Client: The target is phosphoserine transaminase from Bacteroidota.

Target sequence: MPISQASFVGGVQEMEKRNEEKGRTLYNEIDTNPLFKGTTAVEDRSLMNPTFVMNKPEMENEFAKFAEEQGLNGILGHRSVGGFRTSTYNAMPLESVQHLVWVMQEFAKTHA

Starting minibinder: GRAEKRRRLAPITRAFDRELRRARRTGRVDQEALQRLFRLAAAEVPEAAEAEVERLYKYFRKALRHGNLPSARFLFMQVVKRALQ

Predicted structure:
């Protein structure tokens, strides 16, 4: 079934491109936002569940609430050990990651 | 029930996406039309979630003022999802 085989391959490659774009979008913000920083060496970064912390850990509860108010509680997890874990893989739309990035930027405007 | 809400929400969601395509094509965001569509979807949300929807609406209007269409759509879809719970 050459048509279905080609469609399947294209589907996997498209999904990988979207996962890479989501990862790039979020990690760029983590790396450039003055309130946030990554927790993993660049070469070891996961595209499935990116993690990050805040430069001032005492602001994490306020950021978590700010993000929850804007619908991000299903995407962003506030870890008990500190920091945040995101779920960005596969079915998560790029627009959801773009919204998270915007929320991070908006928080920085009022707290940096 | 949920099936009836889905039937009412589907045309609202299609109209919302149509307005976003228009905004991307023209460079102009019809904030009043998108706000009206948000309120129509919000009417399907249970009373218990009214405070949540008001917070989403506040941030939705801010996204529209900044032309942030991905955030606007995300916030609109949270209302749709909440209505269908």
């Amino acid at each position: 079934m050459p048509i279905s085989q080609a469609s399947f391959v294209g589907g996997v490659q498209e999904m990988e491109k979207r996962n890479e774009e989501k990862g790039r979008t979020l990690y760029n913000e983590i790396d450039t936002n003055p309130l946030f920083k990554g927790t993993t060496a660049v070469e070891d970064r996961s595209l499935m569940n990116p993690t990050f912390v805040m430069n001032k850990p005492e602001m994490e509860n306020e950021f978590a609430k700010f993000a929850e108010e804007q619908g991000l509680n299903g995407i962003l997890g506030h870890r008990s050990v500190g920091g945040f874990r995101t779920s960005t893989y596969n079915a998560m739309p790029l627009e959801s990651v773009q919204h998270l990035v915007w929320v991070m930027q908006e928080f920085a405007k009022t707290h940096a | 029930g949920r099936a009836e809400k889905r039937r009412r929400l589907a045309p609202i969601t299609r109209a919302f996406d149509r307005e976003l395509r228009r905004a991307r094509r023209t460079g102009r965001v019809d904030q009043e039309a998108l706000q009206r569509l948000f309120r129509l979807a919000a009417a399907e949300v249970p009373e218990a979630a009214e405070a949540e929807v008001e917070r989403l609406y506040k941030y939705f209007r801010k996204a529209l003022r900044h032309g942030n269409l991905p955030s606007a759509r995300f916030l609109f879809m949270q209302v749709v999802k909440r209505a269908l719970q």

Consultant: All structures and binding outcomes here are computed predictions, not measurements.

Client: Suppose the binder gets Tyr59Phe and Phe74Tyr. Is that an upgrade?

Consultant: No, a large predicted downgrade, with no reliable placement on the target. Binder Tyr59 originally hydrogen-bonds to target Glu69, while binder Phe74 nestles among target Gly71, Leu72, Ile75, Ser96 and His99. Removing one hydroxyl or burying the other could be responsible.

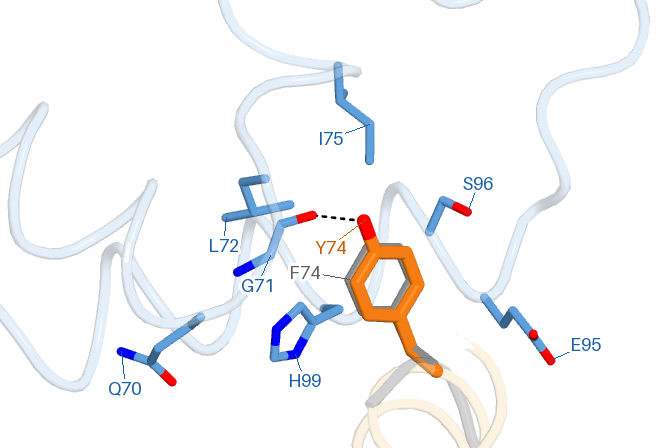
Phe74Tyr, with the old side chain gray, the new orange, and target residues including Ile75, Ser96 and His99 blue. Only one of the repeated predictions is pictured each time, with dashes for its possible hydrogen bonds; the text counts only contacts that most of the models share.

Client: Does the Val29Ile and Phe74Tyr variant bind more tightly than the starting design?

Consultant: No, less tightly in the prediction, and its position is uncertain. Binder loop residue Val29 has no lasting target contact, so I suspect the added hydroxyl at 74, which may crowd a snug site.

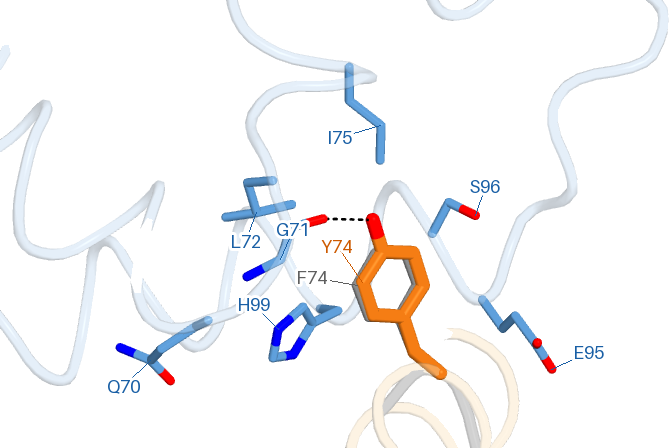
Phe74Tyr beside target Gly71, Ile75 and His99.

Client: Before I order Ala23Ser with His66Gln, does the pair hurt binding?

Consultant: No, it is predicted to help, and becomes the current lead. Unlike the histidine, Gln66 on binder helix 3 rests against target Trp102 and hydrogen-bonds to it and Glu106, though binder Pro70 leaves target Glu95. Binder position 23 stays out of contact, so the new amide is the likelier contributor.

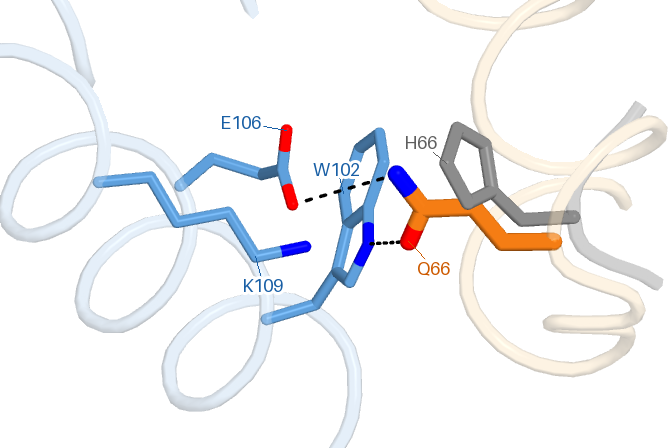
His66Gln near target Trp102, Glu106 and Lys109.

Client: Is adding Thr26Ser and Pro70Val bad news?

Consultant: Neither good nor bad for predicted binding, so neither is kept. Binder position 26 stays off the target, while position 70 trades target Gln98 for Glu95. Binder Arg73 loses its salt bridge to target Glu95 as binder Arg55 gains one to target Glu69, perhaps balancing out.

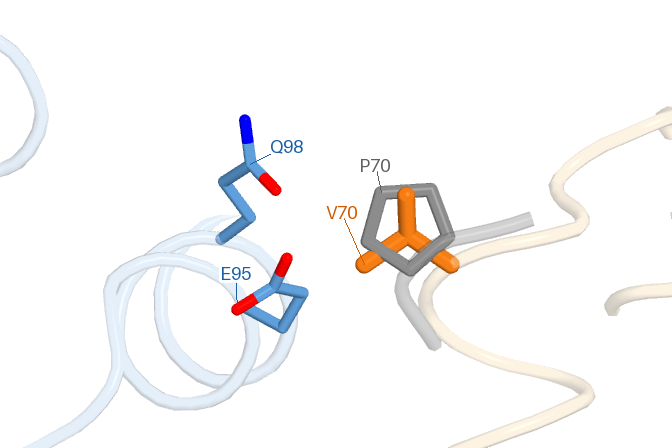
Pro70Val beside target Glu95 and Gln98.

Client: Rate Gln31Arg with Pro70Val: helps, hurts or neutral?

Consultant: Neutral, as modelled, and the current lead stays. Binder position 31 makes no steady contact. Binder Val70 keeps target Gln98 and adds Glu95, but binder Arg73 stops packing against that glutamate, apparently an even exchange.

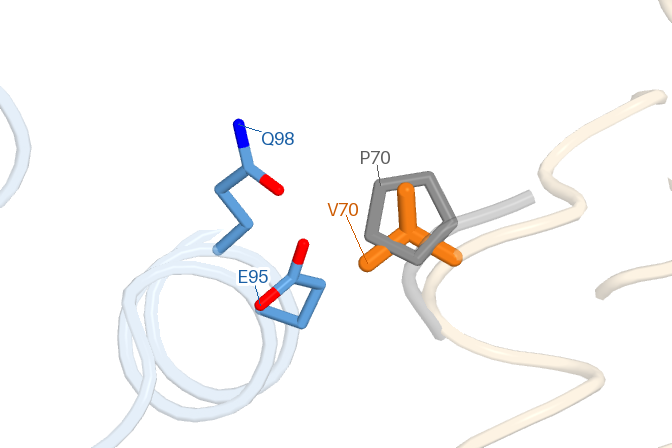
Pro70Val with target Glu95 and Gln98.

Client: With Gln31Arg and Ala43Arg, would the binder hold on more firmly?

Consultant: Yes, far more firmly by prediction. This becomes the current lead, retaining Ser23 and Gln66. Both new mutations sit on binder helix 2, without steady target contacts before or after, so contacts don't explain the gain.

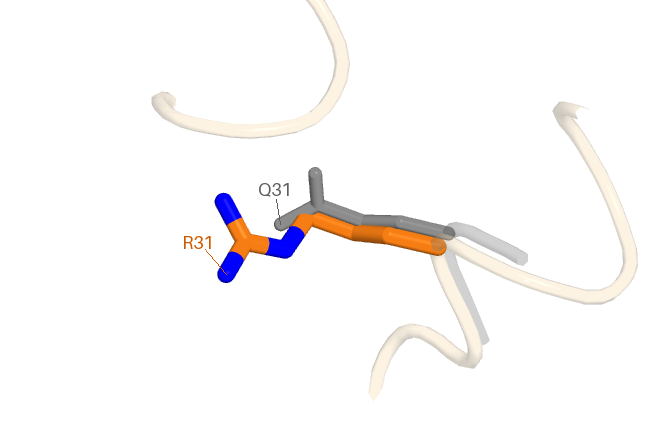
Gln31Arg, with no target residue close enough to draw.

Client: Suppose we swap in Tyr59Arg and Gln78Asp. An upgrade?

Consultant: No, a steep predicted downgrade, without a dependable binding arrangement. In the current lead, binder Tyr59 lies against target Phe66 and Gln70, and binder Gln78 against target Gly71. Charged replacements may suit this uncharged patch poorly.

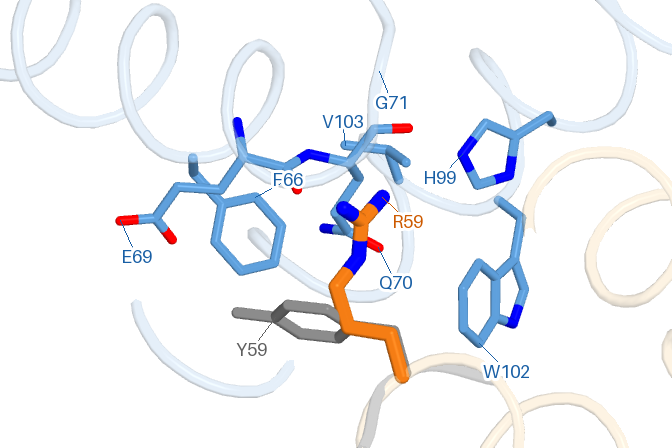
Tyr59Arg overlaid on the earlier design's pose, near target Phe66, Glu69 and Gln70.

Client: Does Ser71Glu with Phe74Tyr bind more tightly than the current lead?

Consultant: No, much less tightly, the prediction says, and no clear pose emerges. Binder Ser71 hydrogen-bonds to target His99 and fits against it and Trp102. Glutamate probably needs more room, while tyrosine again adds a hydroxyl where binder Phe74 packs.

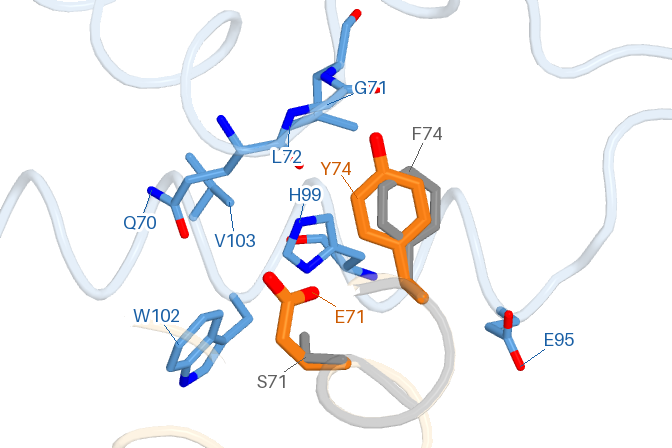
Ser71Glu and Phe74Tyr overlaid on the earlier design's pose, near target Gly71, His99 and Trp102.

Client: Before Lys62Arg and Arg73Gln go on the order sheet, do they hurt?

Consultant: Yes, predicted binding suffers badly. Binder Arg62 preserves lysine's contact with target Trp102 and salt bridge to Glu106. Binder Gln73 still touches target Glu95 but, being neutral, loses the salt bridge. That loss is the likelier cause, despite binder Phe74 gaining contact with target Leu72.

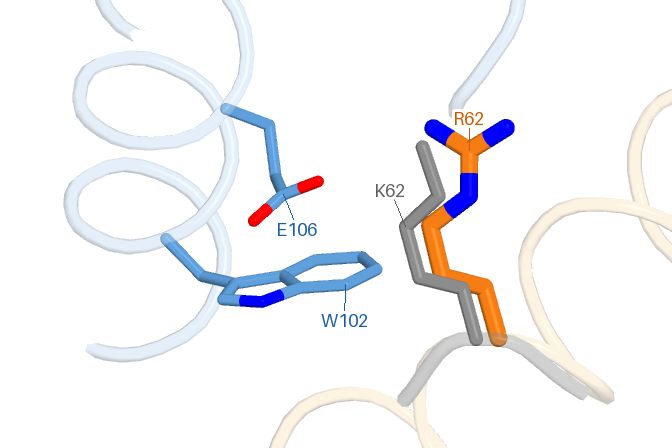
Lys62Arg beside target Trp102 and Glu106.

Client: Are Tyr59Ser and Phe74His bad news?

Consultant: Yes, very bad news for modelled binding. Binder Ser59 hydrogen-bonds to target Gln70 and touches Trp102, but leaves Phe66. Binder His74 hydrogen-bonds to target Ser96 and the Gly71 backbone, but leaves Ile75. Binder Asn68 and Leu75 also lose contacts. The new hydrogen bonds apparently cannot replace hydrophobic packing.

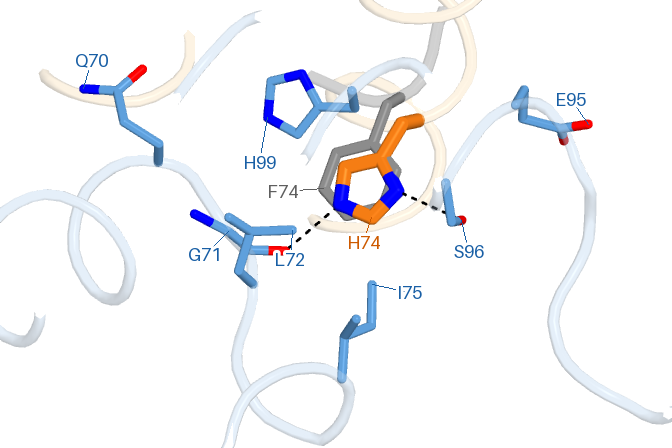
Phe74His among target Gly71, Ile75, Ser96 and His99.

Client: How do you rate Ala63Val with Leu75Tyr?

Consultant: It hurts predicted binding greatly. Binder position 63 still meets target Trp102, while binder Tyr75 keeps target His99 and trades packing on Gln70 for a hydrogen bond. Although binder Arg55 gains a backbone hydrogen bond, binder Tyr59, Lys62 and Gln66 lose contacts with target Phe66, Trp102 and Glu106, respectively. Extra bulk may displace helix 3.

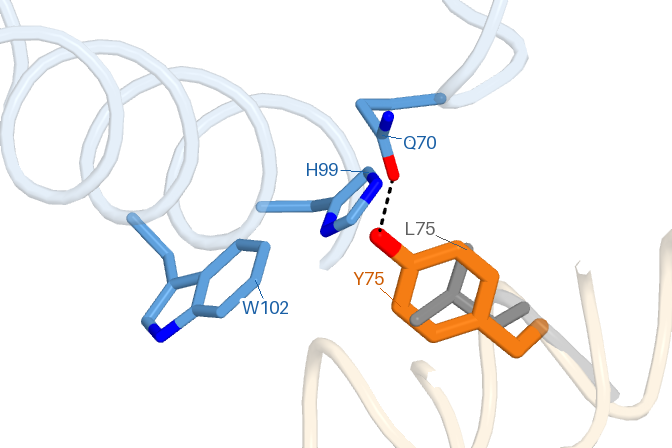
Leu75Tyr near target Gln70, His99 and Trp102.

Client: Would Tyr59Glu with Pro70Val give a firmer hold?

Consultant: No, a far weaker predicted hold, with no trustworthy pose. Binder Pro70 touches target Gln98, but valine there appears tolerable in earlier rounds. I suspect replacing the ring against target Phe66 with a negative charge.

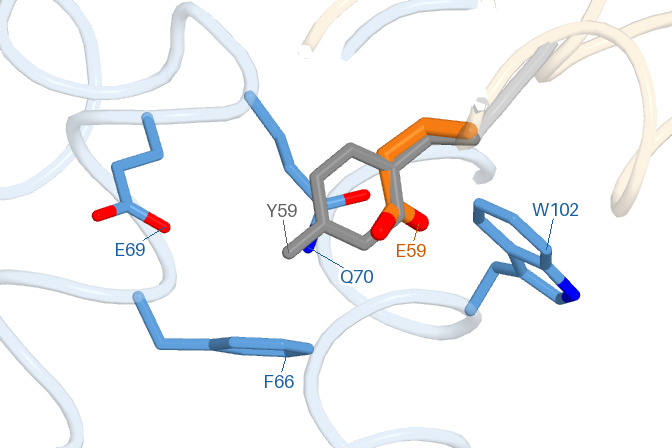
Tyr59Glu overlaid on the earlier design's pose, near target Phe66, Glu69 and Gln70.

Client: Suppose someone tries Tyr59His and Leu75Ser. Is that an upgrade?

Consultant: No, a major computed downgrade that leaves the docking uncertain. Binder Leu75 lies against target Gln70 and His99, and binder Tyr59 against target Phe66 and Gln70. Smaller, more polar residues probably cover this surface poorly.

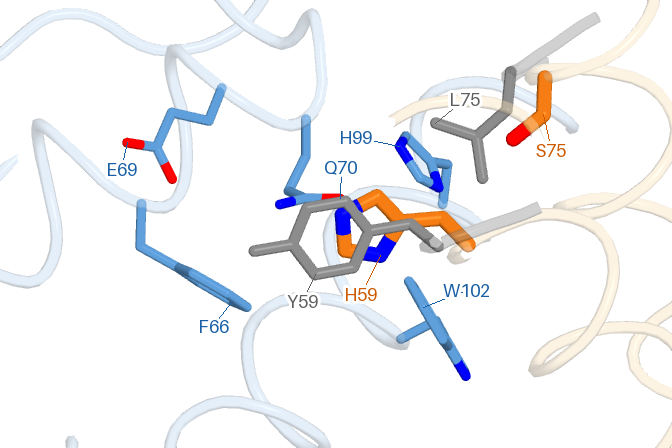
Tyr59His and Leu75Ser near target Phe66, Gln70 and His99.

Client: Does Gln66Met with Leu75Tyr bind more tightly?

Consultant: No, it is expected to bind far less tightly, and its placement is unresolved. Methionine cannot reproduce binder Gln66's hydrogen bonds to target Trp102 and Glu106, and tyrosine may again overfill the leucine's space.

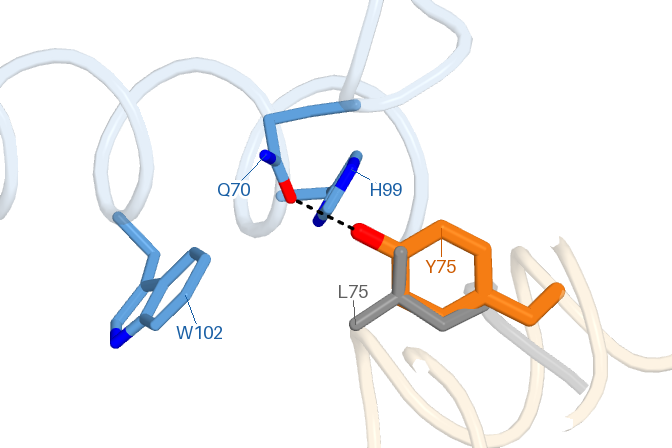
Leu75Tyr beside target Gln70, His99 and Trp102.

Client: Before I order Tyr59Trp with Leu75Asn, does binding suffer?

Consultant: Yes, severely in the prediction, with no convincing pose. Tryptophan may be too large against target Phe66, while asparagine puts a polar amide where leucine packs against target Gln70 and His99. This round cannot separate the two.

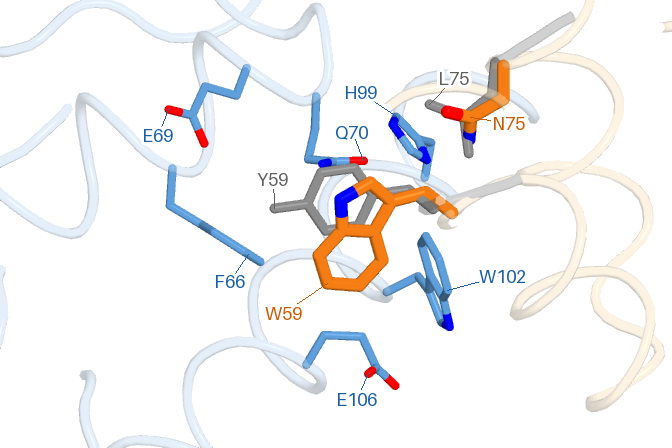
Tyr59Trp and Leu75Asn near target Phe66, Gln70 and His99.

Client: Is Ala63Arg with Ser71Glu bad news?

Consultant: Yes, very bad for computed binding, and the complex is poorly defined. Binder Ala63 and Ser71 both sit against target Trp102, where long, charged side chains probably lack room.

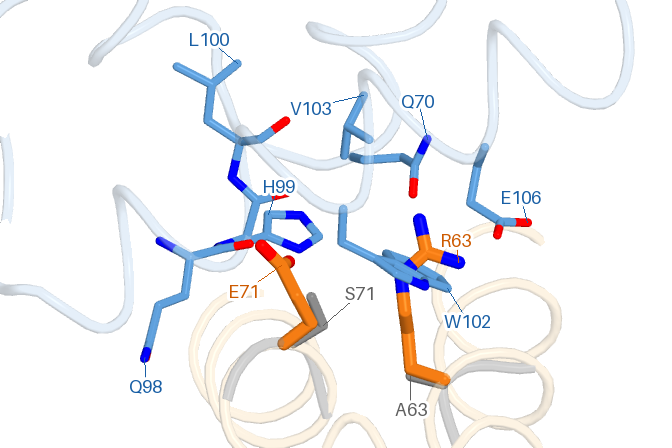
Ala63Arg and Ser71Glu overlaid on the earlier design's pose, near target His99, Trp102 and Glu106.

Client: Rate Arg55Ala with Tyr59Phe: helps, hurts or neutral?

Consultant: Neutral by prediction, so the current lead stands. Binder position 55 only grazes target Glu69 either way. Binder Phe59 keeps target Phe66 and Gln70, and binder Phe74 adds target Leu72. Here the ring at 59 seems to matter more than its hydroxyl.

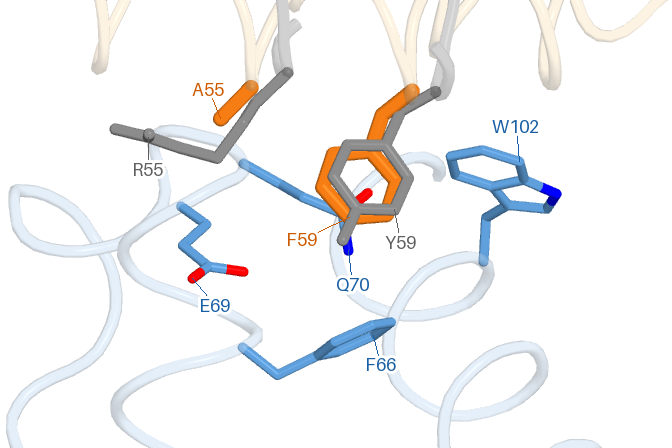
Arg55Ala and Tyr59Phe near target Phe66, Glu69 and Gln70.

Client: Which design comes out best overall?

Consultant: The one carrying Ala23Ser, Gln31Arg, Ala43Arg and His66Gln. Its interface is confidently modelled, and it is predicted to bind far better than the start.

Final sequence: GRAEKRRRLAPITRAFDRELRRSRRTGRVDREALQRLFRLAAREVPEAAEAEVERLYKYFRKALRQGNLPSARFLFMQVVKRALQ

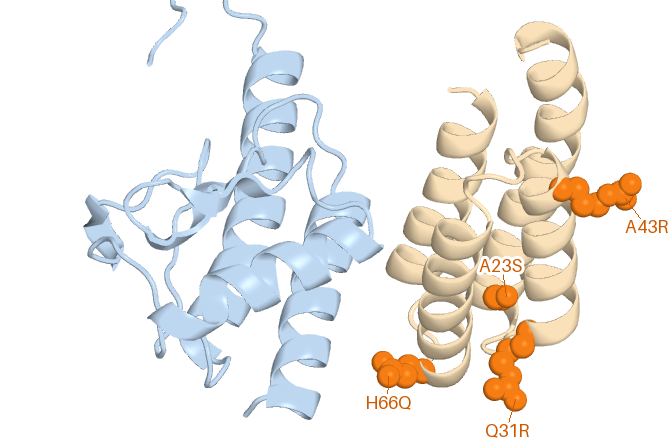
The final complex, with the target pale blue, the binder pale orange and side chains that differ from the start as orange spheres.

Client: What does this target want from a binder?

Consultant: The predictions favor close packing from binder helices 3 and 4. That means tyrosine or phenylalanine at 59 against target Phe66 and Gln70, phenylalanine at 74 against target Ile75 and His99, and leucine at 75 against target Gln70 and His99. Small binder residues, Ala63 and Ser71, appear to leave room for target Trp102.

Around that core, they favor binder Gln66 hydrogen-bonding to target Trp102 and Glu106, with positive charges at binder 62 and 73 facing target Glu106 and Glu95. The helix 2 arginines are favored together, for reasons the contacts don't reveal.

Because mutations come in pairs, individual preferences remain inferences. Still, the predictions argue against charged or small polar residues at binder 59, added polarity at 74 or 75, extra bulk at 63, 71 or 75, and losing the charge at 73.